The target is a TIGR01244 family phosphatase from Pseudomonadota.

Target sequence: MKIVEVTSRVAVSEQVGLADVPAIAAAGFKVLINNRPDGEAPGQPTSAEFAAAAAENGLKYVYYPVNGMNFPGPDLPALAAAFDNAEGPVLAFCRSGTRSINLWLATRSAEDMPVALRRARSLGYDLSFIGQR

Starting nanobody binder, numbered sequentially: QVQLQESGGGLVQAGGSLRLSCAVSGSDARILAMGWYRQAPGKQREFVASIIMRGFTDYRDSVKGRFTISRDNAKNTVYLQMNSLKPEDTAVYYCNAILSLGLGRGSLQEYWGQGTQVTVSS

Structure prediction before any mutation:
């Protein structure tokens, strides 16, 4: 599983497995954000399964599903709080990490946006989602 | 084969200092996190300190300000600088590492060292 550090407090990854949740918690992550809508692929664990696994491991779980039709989702202030007010590092995932990093960008203030964009670009992600605003 | 090798334990008087080291070998896999736990006789293993990502650190409250965790990524090594040691810090200290062993789901694996004894005399 590829995990990419975006800041000292935020990482994004490709699809997480249920078996990875204990190790994610043991690594020191405090919040797991699932940006991938249920049912996108065969064998994809459900949000309910992730919620249960996270609870068993003391990890806060946030389900914030987006695709090209509903980006940046219905409650950007709540997502910003999940990134910014966590008690420690946050891991957000989707299929490849692309939607998750675009969502993180969408939660950045206007003042921080130029630095945030440079970071996301240096990591090589497709930033089309945030650019369509 | 992944191996974690601790070093730097020993006997020290209260108020003294020790520096523990833990080196990860046997894999080119990316190390997601490293940390230290301790176990005193008759007690459960307890968290001491961890370092994740580019340097996010966390500490057990009773060691904050006295212990400092740091990481040398070039050497795949974590350090625990222990200052102002107290008799209550006496324990076997275990190194812990979380590695990403490959692509896809289920690839995160946790590893433990054999432990190193720290004894703080009054």
């Amino acid at each position: 599983m590829k995990i990419v550090e975006v800041t000292s407090r935020v990482a994004v990854s490709e699809q997480v497995g249920l078996a990875d949740v204990p190790a994610i918690a043991a690594a020191g992550f405090k919040v797991l954000i699932n940006n991938r809508p249920d049912g996108e692929a065969p064998g994809q664990p459900t949000s309910a399964e992730f919620a249960a696994a996270a609870a068993e491991n003391g990890l806060k779980y946030v389900y914030y599903p987006v695709n090209g039709m509903n980006f940046p989702g219905p409650d950007l202030p709540a997502l910003a709080a999940a990134f910014d007010n966590a008690e420690g590092p946050v891991l957000a995932f989707c299929r490849s990490g692309t939607r998750s990093i675009n969502l993180w960008l969408a939660t950045r203030s206007a003042e921080d946006m130029p630095v945030a964009l440079r970071r996301a670009r240096s990591l090589g992600y497709d930033l089309s989602f945030i650019g369509q605003r | 084969q992944v191996q974690l090798q601790e070093s730097g334990g020993g006997l020290v008087q209260a108020g003294g200092s020790l520096r523990l080291s833990c080196a990860v070998s046997g894999s080119d896999a990316r190390i997601l996190a490293m940390g230290w736990y301790r176990q005193a006789p008759g007690k459960q293993r307890e968290f001491v300190a961890s370092i994740i990502m580019r340097g996010f650190t966390d500490y057990r409250d009773s060691v904050k300000g006295r212990f400092t965790i740091s990481r040398d990524n070039a050497k795949n090594t974590v350090y625990l600088q222990m200052n102002s040691l107290k008799p209550e810090d006496t324990a076997v200290y275990y190194c812990n590492a979380i590695l990403s062993l490959g692509l896809g789901r289920g690839s995160l694996q946790e590893y433990w060292g054999q432990g190193t004894q720290v004894t703080v005399s009054s």

All structures and outcomes here are computed predictions, not experimental measurements.

## Variant 1

Problem: Binder Gly106, in the CDR3 loop, hydrogen-bonds through its backbone to target Asp20. Does the Gly106Tyr variant lose affinity?

Solution: Yes, much predicted affinity is lost, and no reliable binding pose emerges. The loop may need glycine's small size or flexibility. The starting design stays.

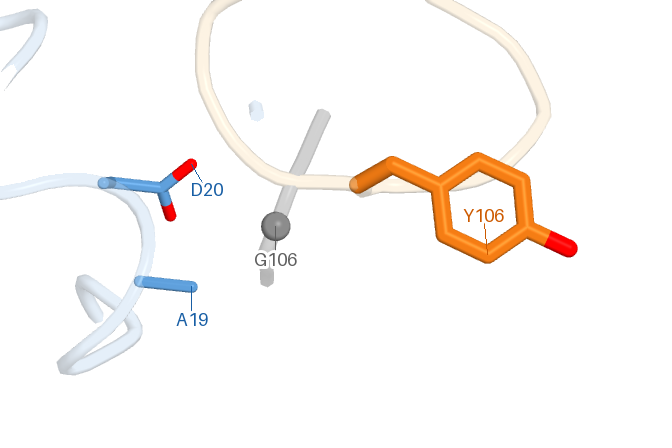
Gly106Tyr overlaid on the earlier pose near target Ala19 and Asp20, with the old side chain gray, the new orange and the target blue. Each close-up shows one of several predicted models, with close polar atoms joined by dashes; the text follows the consensus of the predictions, so the two can differ.

## Variant 2

Problem: Binder Arg30 (CDR1) and Gly104 (CDR3) hydrogen-bond to the backbones of target Ile3 and Met1, respectively. Binder Leu108 (CDR3) nestles among target Met1, Ile3, Asp20, Ala23 and Ile24. Does Arg30Tyr + Gly104Tyr + Leu108Ser render the binder less effective?

Solution: Yes, far less effective in the prediction, with no dependable pose. Losing leucine's hydrophobic packing is one possible cause.

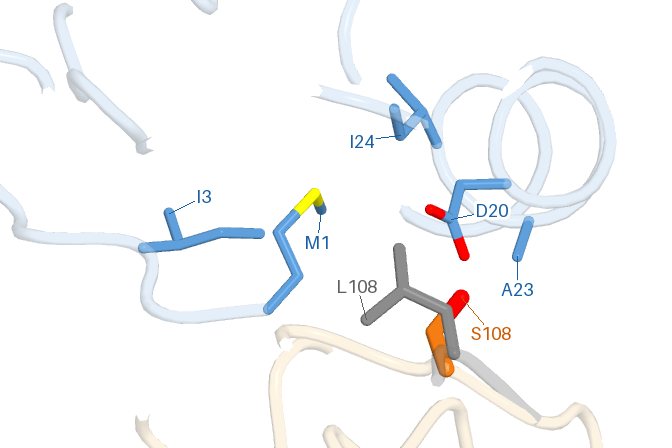
Leu108Ser overlaid on the earlier pose, with target Ile3 and Ile24.

## Variant 3

Problem: What's the verdict on Gly106Ile, which puts a branched side chain where the binder's backbone bonds to target Asp20?

Solution: Unfavorable: much weaker predicted binding and no clear placement. As with tyrosine, the loop may not accommodate the bulk.

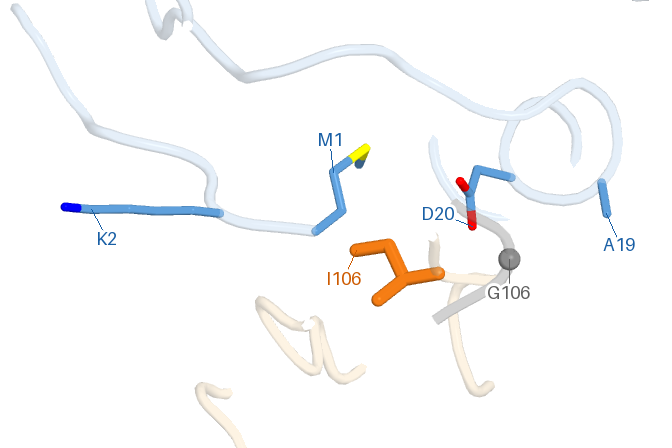
Gly106Ile overlaid on the earlier pose, with target Ala19 and Asp20.

## Variant 4

Problem: In the binder's CDR3, Leu103 grazes target Met1, while Arg105 lies along target Gln15, Val16 and Gly17 and bonds to the Gly43 backbone. Could Leu103Met + Arg105Phe cost some grip?

Solution: Yes, the modelled grip loosens, and the pose is uncertain. A rigid, nonpolar ring may suit this target loop poorly, though methionine could contribute.

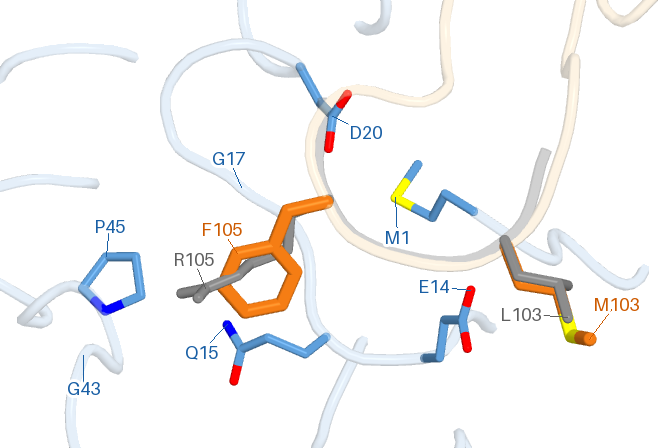
Leu103Met + Arg105Phe, with target Met1, Gln15 and Gly43.

## Variant 5

Problem: Binder Arg54 (CDR2) forms a salt bridge and a backbone hydrogen bond with target Glu5, but sits near the target's like-charged Arg119. Binder Ser100 (CDR3) bonds to the target's Met1 backbone. Should Arg54Ala + Ser100Ala bind worse than the best design so far?

Solution: Yes, it is predicted to bind worse, without a trustworthy pose. Losing two polar side chains may outweigh any relief of repulsion.

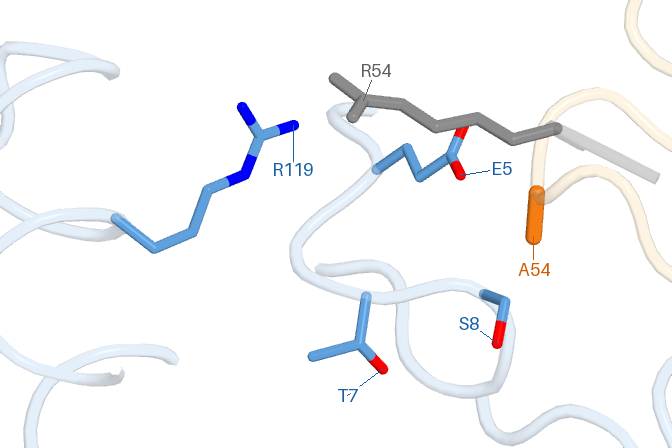
Arg54Ala, with target Glu5 and Arg119.

## Variant 6

Problem: Binder Phe56 (CDR2) rests on target Gly88 and Pro89; binder Arg105 touches target Gln15 to Gly17 and Gly43. Is Phe56Tyr + Arg105Glu likely to strengthen binding?

Solution: Yes, the predicted gain is large, and both replacements carry forward. Binder Tyr56 meets target Pro89 and Arg9, and binder Met53 also reaches that arginine. Glu105 keeps the old packing but loses the bond to target Gly43. The added packing may help, though neither replacement is tested alone.

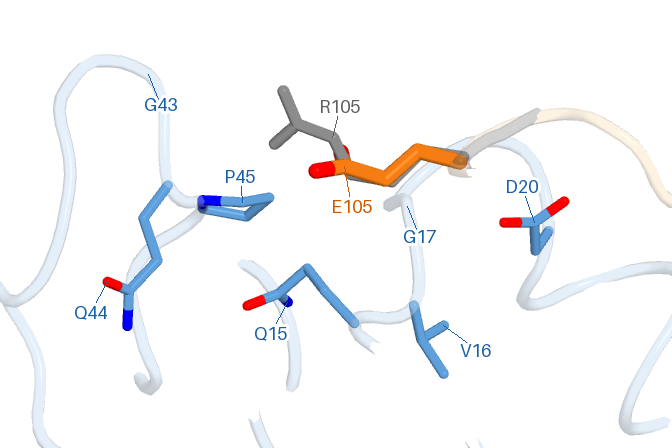
Arg105Glu, with target Gln15, Val16 and Gly17.

## Variant 7

Problem: Binder Ile98 (CDR3) covers Ala23, Ala26 and Ala27 on a target helix, and binder Gly106 bonds to target Asp20. Does Ile98Leu + Gly106Arg lose affinity against the new best design so far?

Solution: Yes, predicted affinity falls steeply, leaving no credible pose. The earlier replacements at 106 suggest that losing glycine is enough.

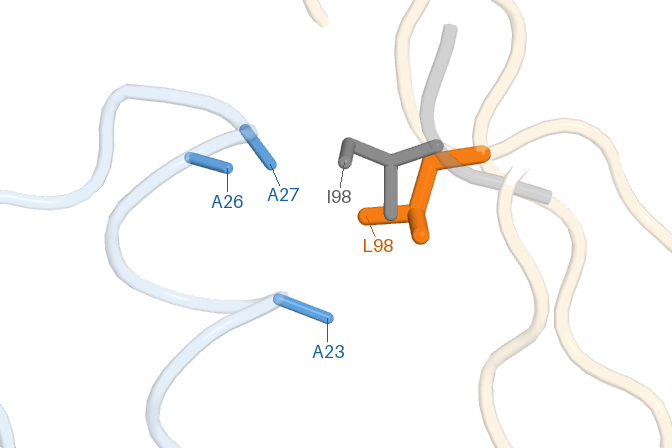
Ile98Leu, with target Ala23, Ala26 and Ala27.

## Variant 8

Problem: Binder Gly102 and Ser107, both in CDR3, hydrogen-bond to the target's Met1 backbone, and the serine's backbone bonds to target Asp20. Does Gly102Leu + Ser107Leu make the binder less effective?

Solution: Yes, it is modelled as far less effective, with its placement unresolved. Leucine lacks serine's hydroxyl, and two larger residues may crowd the loop.

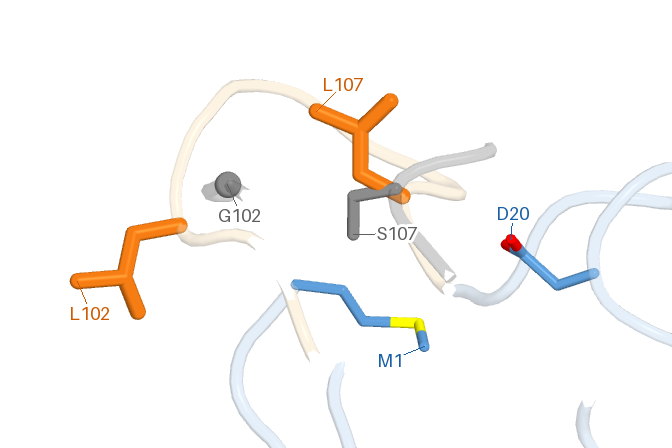
Gly102Leu + Ser107Leu, with target Met1 and Asp20.

## Variant 9

Problem: Binder Ser100 bonds to target Met1, and binder Leu108 sits between target Ile3 and the helix. What's the verdict on Ser100Asn + Leu108Gly?

Solution: Unfavorable: computed binding is much weaker, with no settled pose. Glycine probably leaves a hydrophobic patch uncovered, though asparagine may also matter.

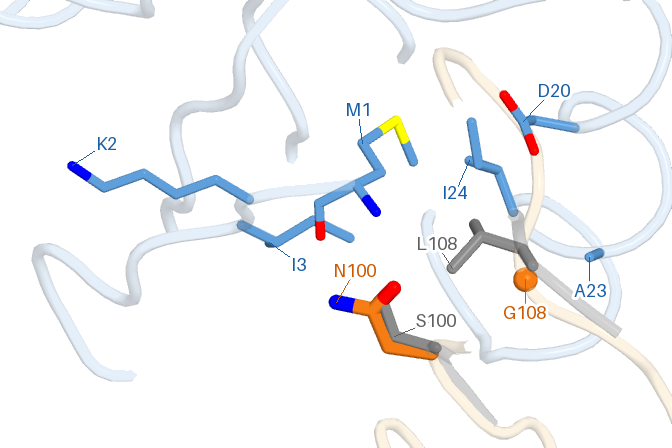
Ser100Asn + Leu108Gly overlaid on the earlier pose, with target Met1, Ile3 and Ile24.

## Variant 10

Problem: Binder Arg30 bonds to the target's Ile3 backbone and now also forms a salt bridge with target Glu5. Could Arg30Gly cost some grip?

Solution: Yes, the predicted grip loosens. Gly30 makes no lasting contact; binder Tyr56 gains target Gly88, while binder Glu105 loses target Val16. Arginine's polar contacts probably help hold the target strand.

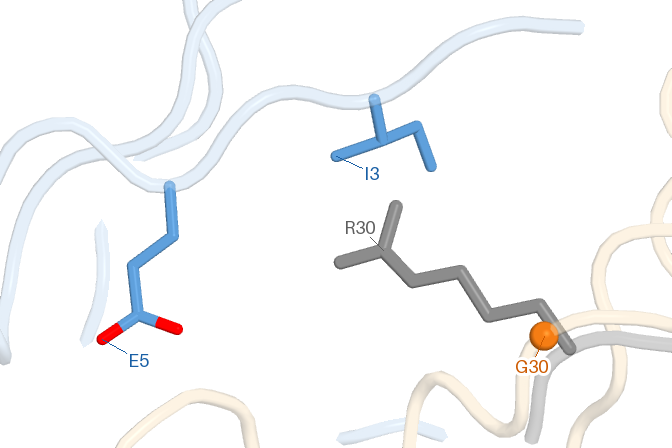
Arg30Gly, with target Ile3 and Glu5.

## Variant 11

Problem: Binder Arg30 holds target Ile3 and Glu5, and binder Leu108 covers the patch around target Ile24. Should Arg30Ser + Leu108Met bind worse than the best design so far?

Solution: Yes, far worse by prediction, with no convincing pose. Serine lacks arginine's reach, and methionine, although hydrophobic, may fit less snugly than leucine.

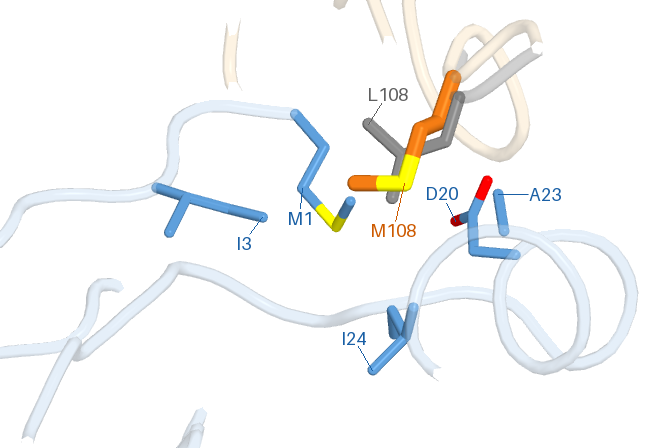
Leu108Met, with target Ile3, Ala23 and Ile24.

## Variant 12

Problem: Binder Gly104 now bonds through its backbone to target Glu14, while binder Ser107 and Leu108 both engage target Met1 and Asp20. Is Gly104Asn + Ser107Asn + Leu108Ile likely to strengthen binding?

Solution: No, it is expected to weaken it greatly. The loop's hydrogen-bond network may be distorted, but without a reliable pose the cause stays open.

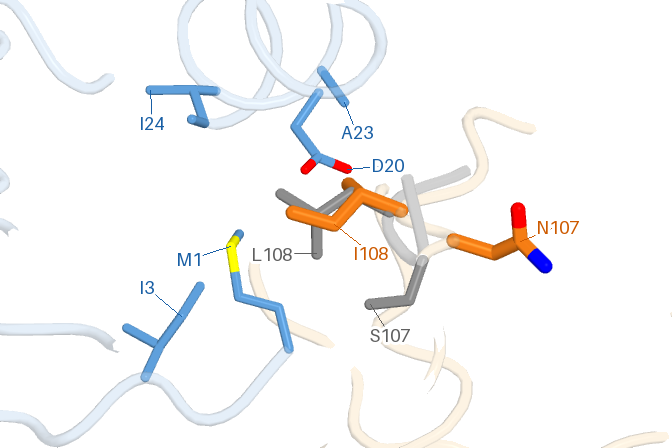
Ser107Asn + Leu108Ile overlaid on the earlier pose, with target Met1 and Asp20.

## Variant 13

Problem: Binder Ile52 (CDR2) leans against target Ala27 and Phe29. Does Ile52Leu lose affinity?

Solution: No, it gains predicted affinity and carries forward. Leu52 keeps both contacts and adds target Pro89, although the binder's Arg30 loses its salt bridge and its Met53 leaves target Arg9. Branching farther from the backbone probably suits this hydrophobic surface.

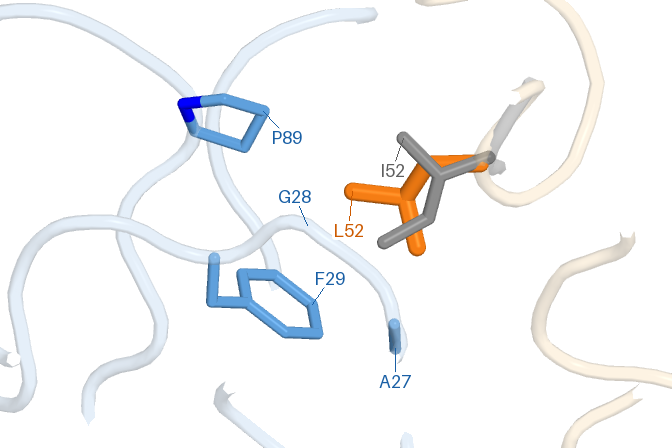
Ile52Leu, with target Ala27, Phe29 and Pro89.

## Variant 14

Problem: Binder Arg54 touches target Glu5 near Arg119, binder Gly55 has no stable contact, and binder Ile98 meets target Ala26 and Ala27. Does Arg54Ala + Gly55Asp + Ile98Val render the binder less effective?

Solution: No, it is predicted to be more effective, and all three carry forward. Binder Ala54 keeps the backbone bond to target Glu5, binder Val98 adds target Ala23, and binder Leu52 adds target Gly28. Better packing may offset placing Asp55 near the target's like-charged Glu5, but the contributions cannot be separated.

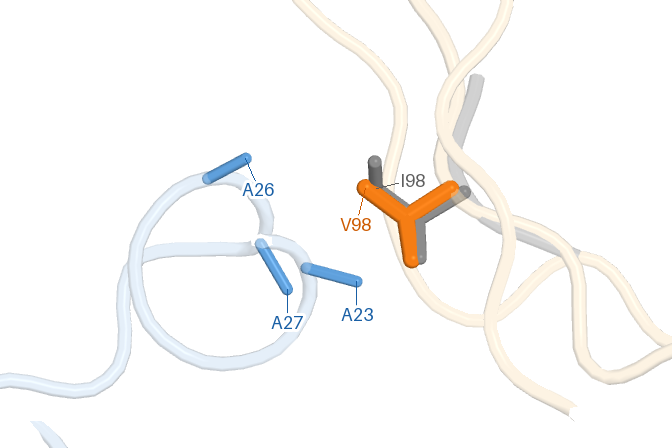
Ile98Val, with target Ala23, Ala26 and Ala27.

## Variant 15

Problem: Binder Arg30 bonds to target Ile3, binder Ala33 (CDR1) touches target Ala27, and binder Val98 covers the target helix's alanines. What's the verdict on Arg30Tyr + Ala33Ser + Val98Ile?

Solution: Unfavorable: weaker modelled binding. Ser33 and Ile98 keep their predecessors' contacts, and binder Leu32 gains target Phe29, but Tyr30 only brushes target Ile3. The lost hydrogen bond is a plausible cause, consistent with Arg30Gly.

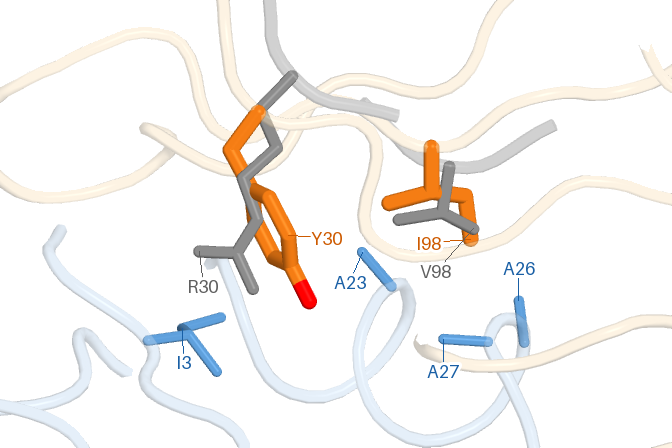
Arg30Tyr + Val98Ile, with target Ile3, Ala23, Ala26 and Ala27.

## Variant 16

Problem: Binder Ser107 and Leu108 hold target Asp20 through their backbones, and both contact target Met1. Could Ser107Thr + Leu108Gln cost some grip?

Solution: Yes, the computed grip loosens sharply, and no firm pose remains. Threonine keeps a hydroxyl, so polar glutamine on a hydrophobic patch seems the likelier cause.

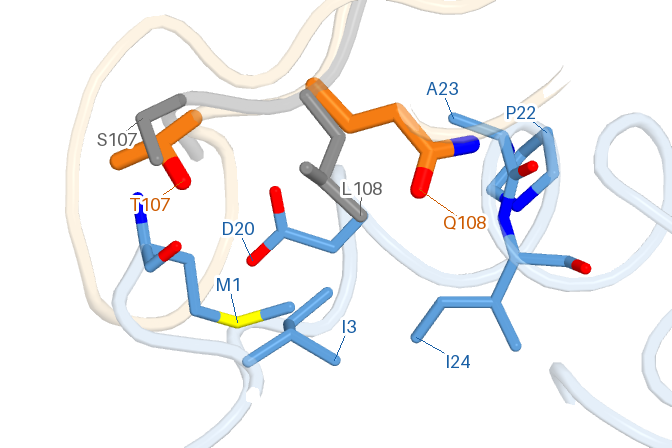
Ser107Thr + Leu108Gln overlaid on the earlier pose, with target Met1, Asp20 and Ile24.

## Variant 17

Problem: Binder Ala54 bonds to target Glu5, and binder Ser100 to target Met1. Should Ala54Arg + Ser100Val bind worse than the best design so far?

Solution: No, predicted binding is about the same, and neither replacement is kept. Arg54 retains the backbone bond, Val100 trades a hydrogen bond for packing against target Met1, and binder Tyr56 gains a hydrogen bond to target Arg9. These changes may balance out.

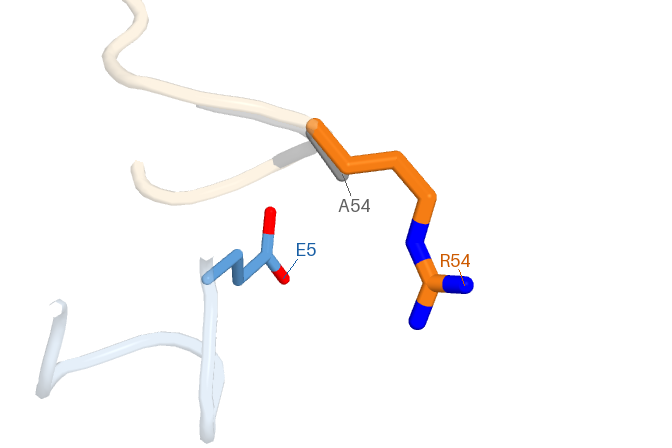
Ala54Arg, with target Glu5.

## What this target wants

The best design overall is variant 14, which carries Ile52Leu + Arg54Ala + Gly55Asp + Phe56Tyr + Ile98Val + Arg105Glu and is predicted to bind far better than the start.

Final sequence: QVQLQESGGGLVQAGGSLRLSCAVSGSDARILAMGWYRQAPGKQREFVASILMADYTDYRDSVKGRFTISRDNAKNTVYLQMNSLKPEDTAVYYCNAVLSLGLGEGSLQEYWGQGTQVTVSS

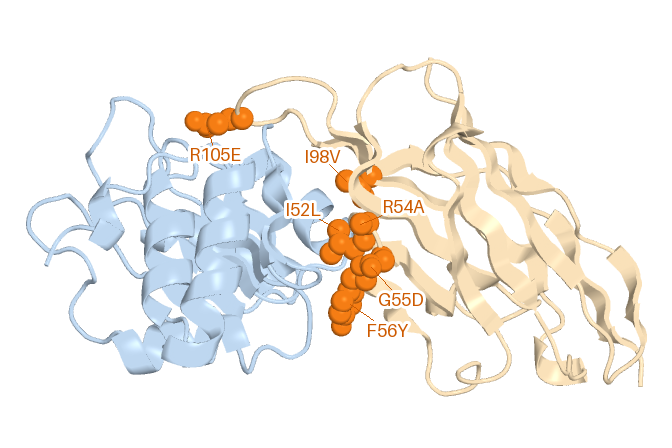
The final complex, target pale blue and binder pale orange, with side chains that differ from the start as orange spheres.

The predictions favor keeping binder Gly106, Ser107 and Leu108, whose backbones hold target Asp20 while the leucine covers a hydrophobic patch. The evidence is cleanest for glycine, since the other two change only in combinations. They also favor binder Arg30, which reaches the target's Ile3 backbone.

Around these anchors, they favor well-fitted hydrophobic side chains: leucine at binder position 52 against target Phe29 and Pro89, and possibly valine at 98 on the helix's alanines. Binder Tyr56 and Glu105 are favored as a pair. Position 54 bonds through its backbone with either alanine or arginine.

The predictions argue against bulk at binder position 106, giving up Arg30, and replacing Ser107 or Leu108, even with similar residues.